# Mutations in a minibinder against a YCII-related domain-containing protein

## The starting design

The starting design is a helical minibinder of 92 residues, modelled against a YCII-related domain-containing protein from Dothideomycetes.

Target sequence: MAPSSAAAERAPLQEWFVICPDFDGVLEKRLKVRPEHLSRLKQDPDDFWLWGGPMLEEPIQEGKSTPPKMKGSAMLVGARTREEVVERLKNDIYVSEGVWDWDKAQIFPFKSTLRKAL

Starting binder sequence: GAEALPPESELSGEEAEARRARQEEQIQRLEREYERLLREKMAARGGASPREIRDHIQDFSQYLRWYKAAGILPLESEEEMRSQAEAYVAAA

Predicted structure:
Amino acid sequence: MAPSSAAAERAPLQEWFVICPDFDGVLEKRLKVRPEHLSRLKQDPDDFWLWGGPMLEEPIQEGKSTPPKMKGSAMLVGARTREEVVERLKNDIYVSEGVWDWDKAQIFPFKSTLRKAL
Amino acid sequence: GAEALPPESELSGEEAEARRARQEEQIQRLEREYERLLREKMAARGGASPREIRDHIQDFSQYLRWYKAAGILPLESEEEMRSQAEAYVAAA
């Protein structure tokens, strides 16, 4: 049974590593929807989105203007329960617009040891 | 969402050249708007390092080039252009 919302409000924040694979052939849709996806992130708690971005099939090549194929999103989020993570990500515009294949999403409790900007 | 524009192969040489010119002008305008809004946001939040600002601008420029290649540019309206820049600043 999933924890109640009252239990979520009392639990400490935890880190959750998330992989949300894309459906096949959705790159153009993903790019088109991305501004709205980003705009909606500001409505989330300030400590929810810790980092994230697209998983790429190939590394970005300097000087190449065409977008690389994207396999989905990976992110680290802050939330009190797994239920909170599921609720927010399942309702993301990427799910409703058919970018993320929610049936393939993976969510792992996580504990960061190292974090550094490139 | 908006659909991609027709491929350049469906345009006359003159039409394709005109579209590329509008795309380049839009990219430059969007980059200027983004930088302005980004610096405004960062100042309101106590500032950011020059490196951080440069990295955000480079990320935005990369997405604009991807948009151009995917036929998403040029955008038809000033409001749509501003909305794009604002969305990316919000995520920065």

The binder's second and third helices lie against a helical stretch of the target that includes Leu31, Arg34, Pro35 and Leu38. The second helix also reaches a target loop around Thr66 and Pro67. All structures and effects on binding described here are computed, so they are plausible estimates rather than measurements. Each trial mutates the current lead, the best design so far, and is compared with it.

## Trial 1: Tyr63Asp + Ile72Pro

Binder Tyr63, in the second helix, touches target Leu31 and hydrogen-bonds to Arg34, while Ile72, in the following loop, also touches Leu31. The pair of mutations is predicted to impair binding, and no reliable bound arrangement emerges. Losing the aromatic ring or stiffening the loop could each be responsible.

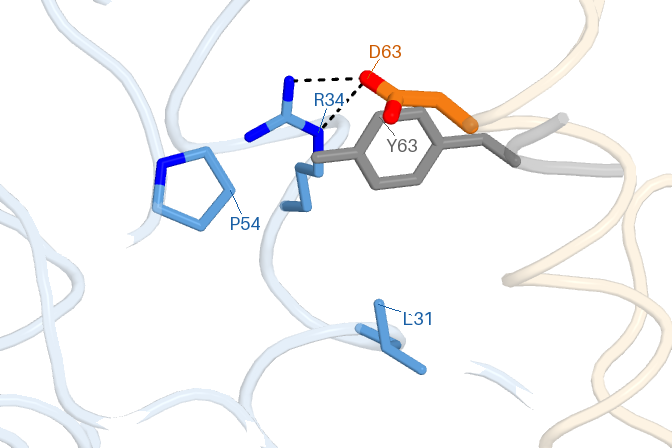
Tyr63Asp beside target Leu31, Arg34 and Pro54, with the old side chain gray, the new one orange and target residues blue. Dashes in these pictures mark polar contacts in a single prediction; the text counts only contacts that most of the models share.

## Trial 2: Ala4Leu

Ala4, in the binder's N-terminal loop, only grazes target Glu28. Leucine here is predicted to improve binding greatly and is carried forward. It rests against Glu28, and binder Ala87 gains contact with target Ser39. The longer side chain probably covers the nonpolar stem of the glutamate, helping to anchor the binder's end.

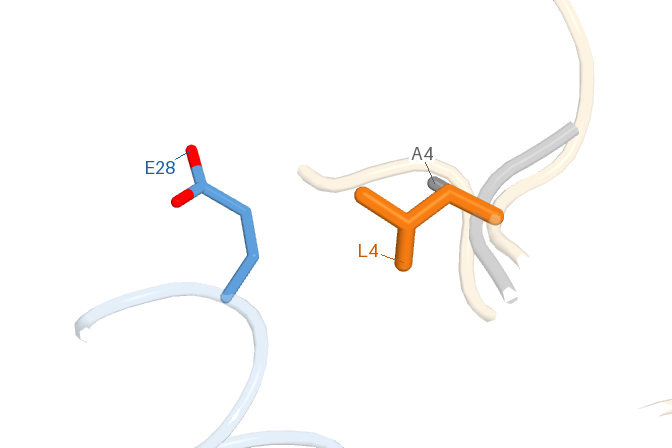
Ala4Leu beside target Glu28.

## Trial 3: Lys68Glu + Met81Val

Neither Lys68, in the binder's second helix, nor Met81, in its third, touches the target consistently. Together the mutations are predicted to be severely damaging, leaving the binder's placement uncertain. Interface contacts do not explain this; the charge reversal or the β-branched valine may disturb the binder's own fold.

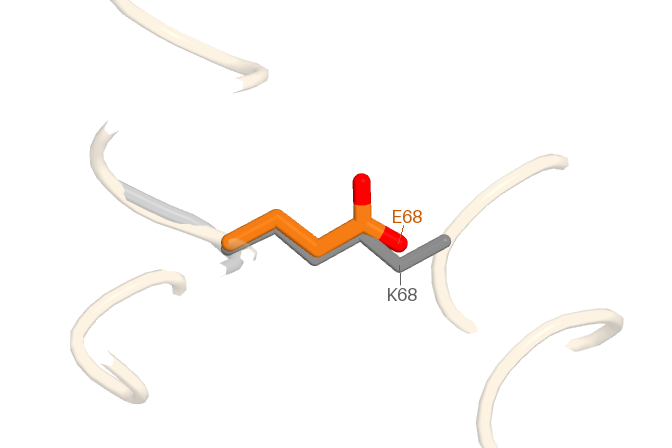
Lys68Glu, with no target residue near enough to be drawn.

## Trial 4: Tyr63His + Tyr67Phe

Both tyrosines belong to the binder's second helix. Tyr63 contacts target Leu31 and Arg34, while Tyr67 touches Leu31 and Pro35 and hydrogen-bonds to the Leu31 backbone. The combination is predicted to destabilize the complex strongly, and the binder finds no well-defined position. Both hydroxyls disappear at once, so their contributions cannot be separated here.

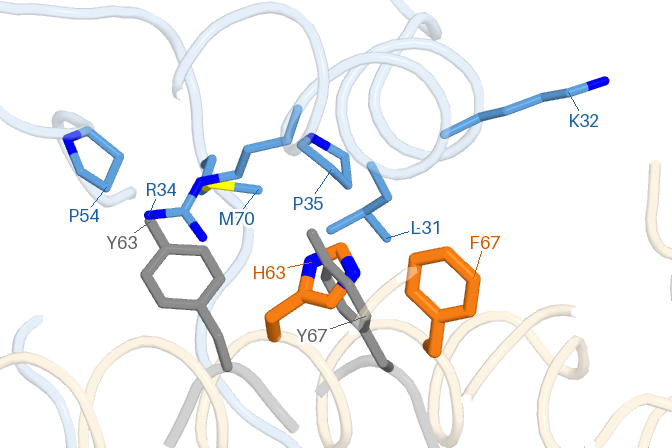
Tyr63His + Tyr67Phe among target Leu31, Lys32, Arg34 and Pro35.

## Trial 5: Ile72Leu + Ala90Ile

Binder Ile72 lies against target Leu31 and Lys32, and Ala90, near the end of the third helix, meets Lys42. This pair is predicted to be advantageous, and both mutations enter the current lead. Leu72 keeps the same partners, while Ile90 reaches Ser39 and Leu41 as well as Lys42. That broader coverage is a plausible cause, although neither mutation is tested alone.

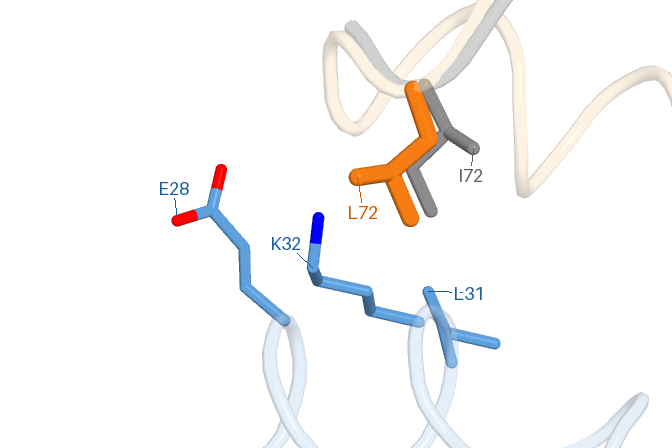
Ile72Leu beside target Glu28, Leu31 and Lys32.

## Trial 6: Tyr67Val + Ala69Phe

In the binder's second helix, Tyr67 touches target Leu31 and Ala69 touches Thr66. A large impairment of binding is predicted. Val67 still meets Leu31, and Phe69 spreads across Ser65, Thr66 and Pro67. Elsewhere, binder Trp66 loses Ile60 and Pro68, and Leu72 loses Leu31. Binder Asp59 gains a salt bridge to Arg34, but Arg45 approaches the like-charged target Lys42. The binder appears to shift, trading away established contacts.

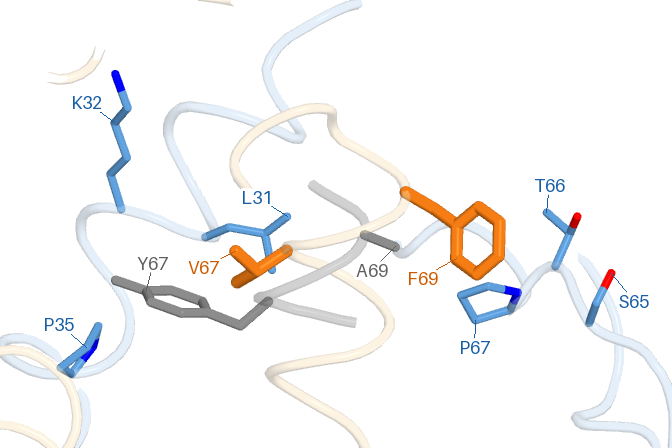
Tyr67Val + Ala69Phe near target Leu31, Pro35, Ser65, Thr66 and Pro67.

## Trial 7: Tyr88Arg

From the binder's third helix, Tyr88 hydrogen-bonds to target Arg34 and lies against both it and Leu38. Arginine is predicted to be highly damaging, and no dependable bound structure results. It likely fails to replace the ring's interactions, while bringing a positive charge next to Arg34.

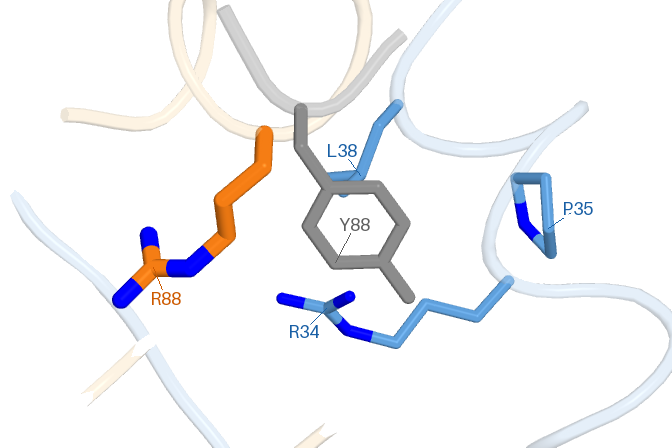
Tyr88Arg beside target Arg34, Pro35 and Leu38.

## Trial 8: Tyr67Phe

This mutation removes only the hydroxyl of binder Tyr67, whose ring touches target Leu31. It is predicted to destabilize the complex markedly, even though Phe67 keeps that contact. The likely loss is the hydrogen bond to the Leu31 backbone seen in earlier leads, which neither phenylalanine nor the valine of trial 6 can supply.

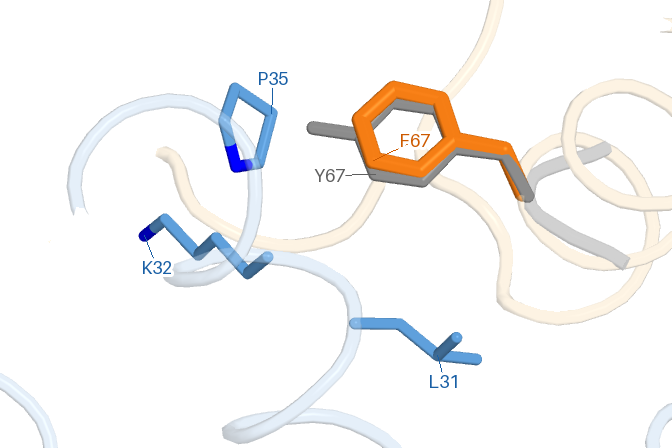
Tyr67Phe beside target Leu31, Lys32 and Pro35.

## Trial 9: Ala87Arg

Ala87, in the binder's third helix, sits against target Pro35 and Ser39. The substitution is predicted to impair binding severely. Arg87 retains Pro35 and forms a salt bridge with Glu36, but loses Ser39. A small residue probably lets the helices approach closely, an advantage that an exposed ion pair does not replace.

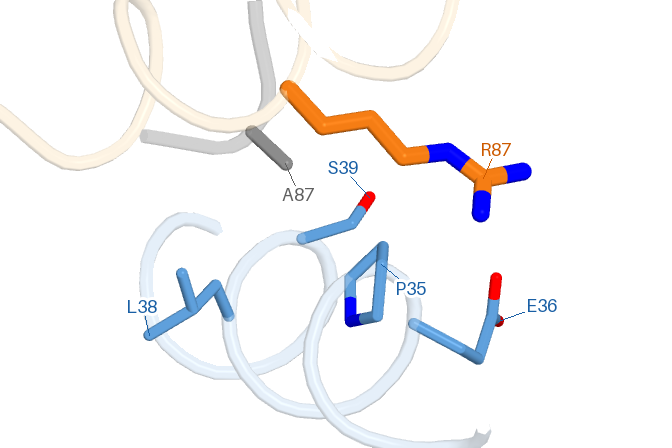
Ala87Arg near target Pro35, Glu36, Leu38 and Ser39.

## Trial 10: Ile90Thr

Binder Ile90 covers target Ser39, Leu41 and Lys42. With threonine, the complex is predicted to be destabilized. Thr90 still reaches Leu41 and Lys42 but no longer Ser39. Both residues are β-branched, so the greater size and hydrophobicity of isoleucine seem to be what matters.

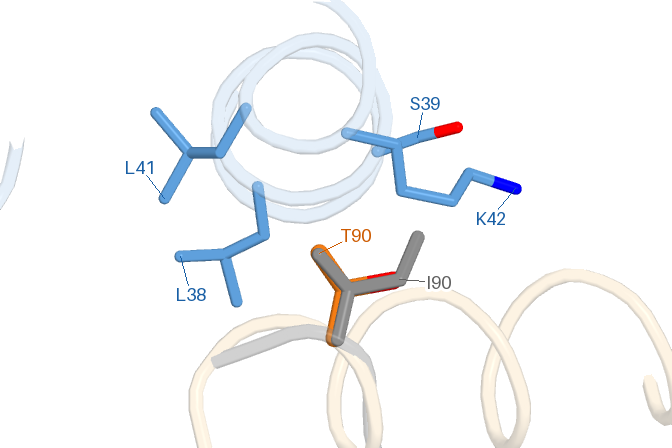
Ile90Thr beside target Leu38, Ser39, Leu41 and Lys42.

## Trial 11: His56Tyr

His56, in the binder's second helix, has no persistent partner on the target. Tyrosine is predicted to be damaging here. It finds no partner either, and the only gain is renewed contact between binder Leu4 and target Glu28, so the contacts leave the result unexplained.

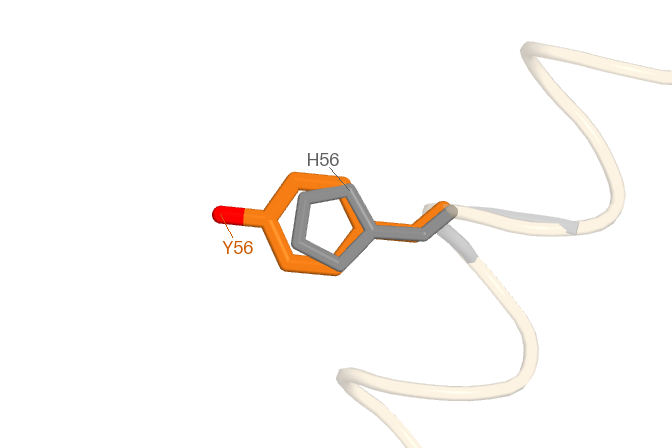
His56Tyr, with no target residue within drawing range.

## Trial 12: Tyr88Leu

Leucine is nonpolar and smaller than binder Tyr88, which touches target Leu38 and both touches and hydrogen-bonds to Arg34. The mutation is predicted to impair binding greatly. Leu88 keeps Leu38 but loses Arg34 entirely. Together with trial 7, this suggests that the position needs a ring and hydroxyl able to engage the arginine.

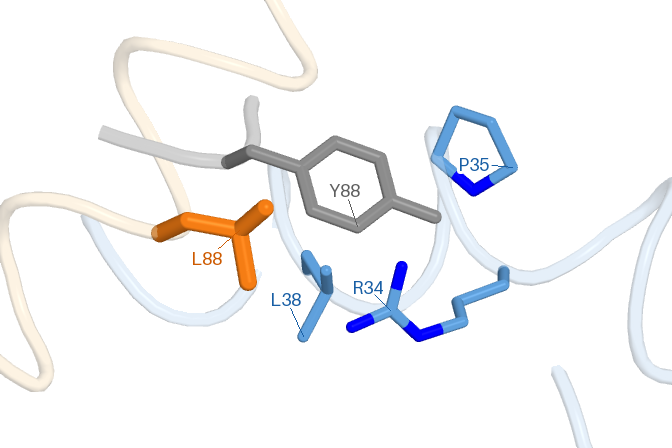
Tyr88Leu beside target Arg34, Pro35 and Leu38.

## Trial 13: Tyr63Phe

Binder Tyr63 lies against target Leu31 and Arg34, and hydrogen-bonds to the latter in the starting design. Removing its hydroxyl is predicted to destabilize the complex, though less than the same change at position 67. Phe63 stays on Arg34 but leaves Leu31. The hydroxyl may hold the ring where it can meet both.

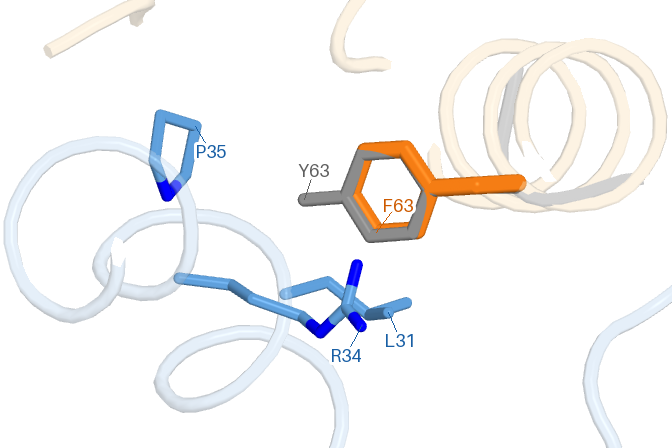
Tyr63Phe near target Leu31, Arg34 and Pro35.

## Trial 14: Gln84Leu

Gln84, in the binder's third helix, makes only marginal contact with target Pro35. Leucine is predicted to stabilize the complex and becomes part of the current lead. It settles against Pro35, whose nonpolar ring presumably suits a hydrocarbon side chain better than a polar amide.

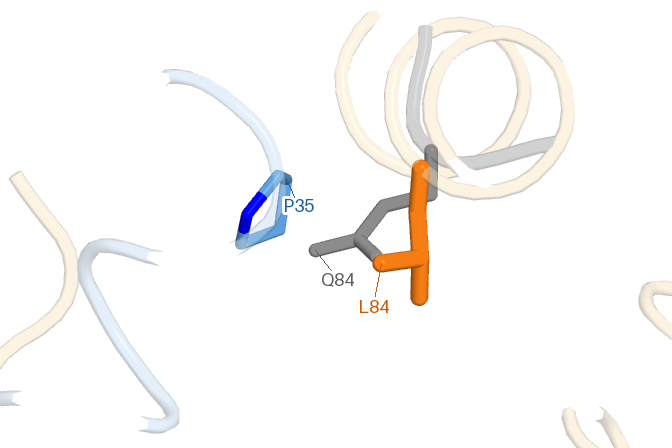
Gln84Leu beside target Pro35.

## Trial 15: Ala87Met + Ala91Trp

These binder alanines lie a helical turn apart, Ala87 against target Pro35 and Ala91 against Leu38. Enlarging both is predicted to be very damaging, and the binder no longer has a convincing placement. Crowding between the helices is the probable cause, consistent with trial 9, though the effect of Trp91 alone is unknown.

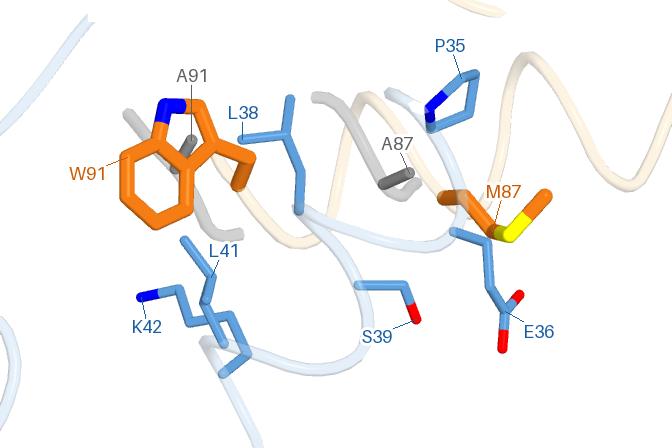
Ala87Met + Ala91Trp facing target Pro35, Leu38, Ser39 and Lys42.

## Trial 16: Leu84Tyr

Binder Leu84 rests on target Pro35. Tyrosine is predicted to be tolerated, with essentially no change, and the current lead keeps leucine. Tyr84 also covers Pro35, and binder Ala87 regains Ser39. Either an aliphatic or an aromatic surface seems adequate against the proline.

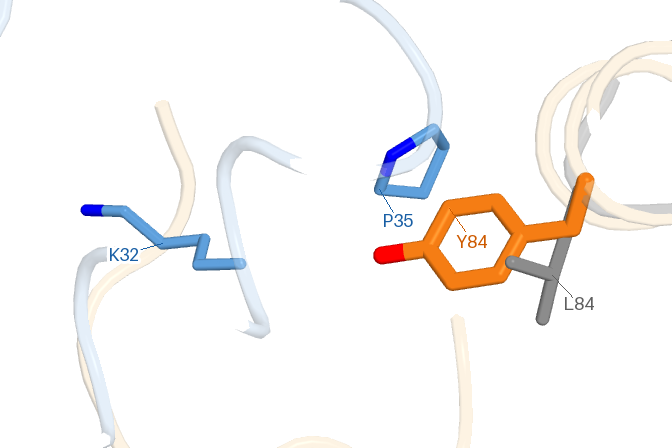
Leu84Tyr near target Lys32 and Pro35.

## Trial 17: Trp66Ala

Trp66 extends from the binder's second helix to target Ile60, Thr66, Pro67, Pro68 and Met70. Truncating it is predicted to destabilize the complex greatly. Ala66 touches only Leu31, and although binder Tyr63 gains a hydrogen bond to the Leu31 backbone, both Tyr63 and Tyr67 lose their original ones. The indole ring therefore appears both to grip the target loop and to position its neighbours.

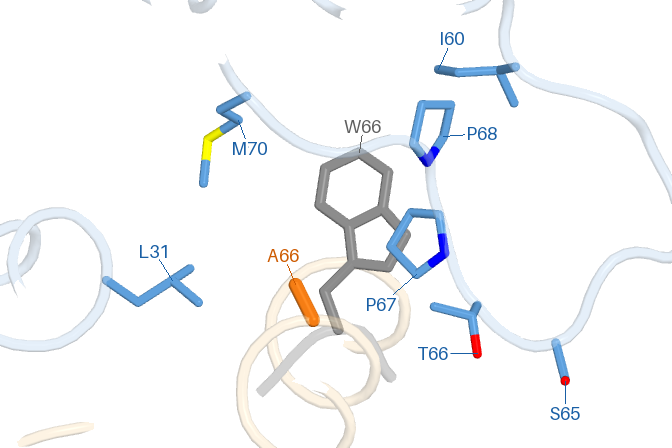
Trp66Ala among target Leu31, Ile60, Thr66, Pro67, Pro68 and Met70.

## The final design

The best design is that of trial 14, carrying Ala4Leu + Ile72Leu + Gln84Leu + Ala90Ile. It is predicted to bind far better than the starting design, and its interface is modelled with confidence.

Final binder sequence: GAELLPPESELSGEEAEARRARQEEQIQRLEREYERLLREKMAARGGASPREIRDHIQDFSQYLRWYKAAGLLPLESEEEMRSLAEAYVIAA

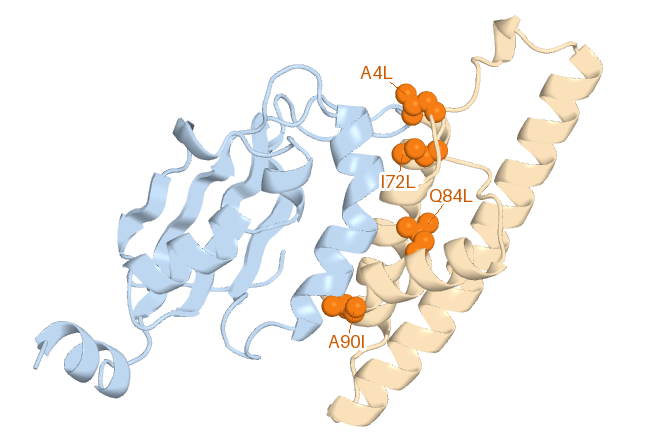
The final complex, with the target pale blue, the binder pale orange and side chains that differ from the start as orange spheres.

## What the target wants from a binder

The predictions favor an aromatic core in the binder. Trp66 supplies a large ring for the target loop between Ile60 and Met70. Tyr67 hydrogen-bonds to the backbone of target Leu31, while Tyr63 and Tyr88 both touch and hydrogen-bond to target Arg34.

Around this core, they favor hydrophobic binder side chains: leucine at position 4 against target Glu28, leucine or tyrosine at 84 against Pro35, and isoleucine at 90 against Ser39 and Lys42. Leucine at 72 fits beside target Leu31 and Lys32. Position 87 is best kept small, as perhaps are 69 and 91, which were enlarged only alongside other mutations.

The predictions disfavor removing the tyrosine hydroxyls, shrinking Trp66, placing arginine at 87 or 88, and making position 90 smaller and polar. They also caution against treating residues outside the interface as free to change, since mutations there can impair predicted binding without touching the target.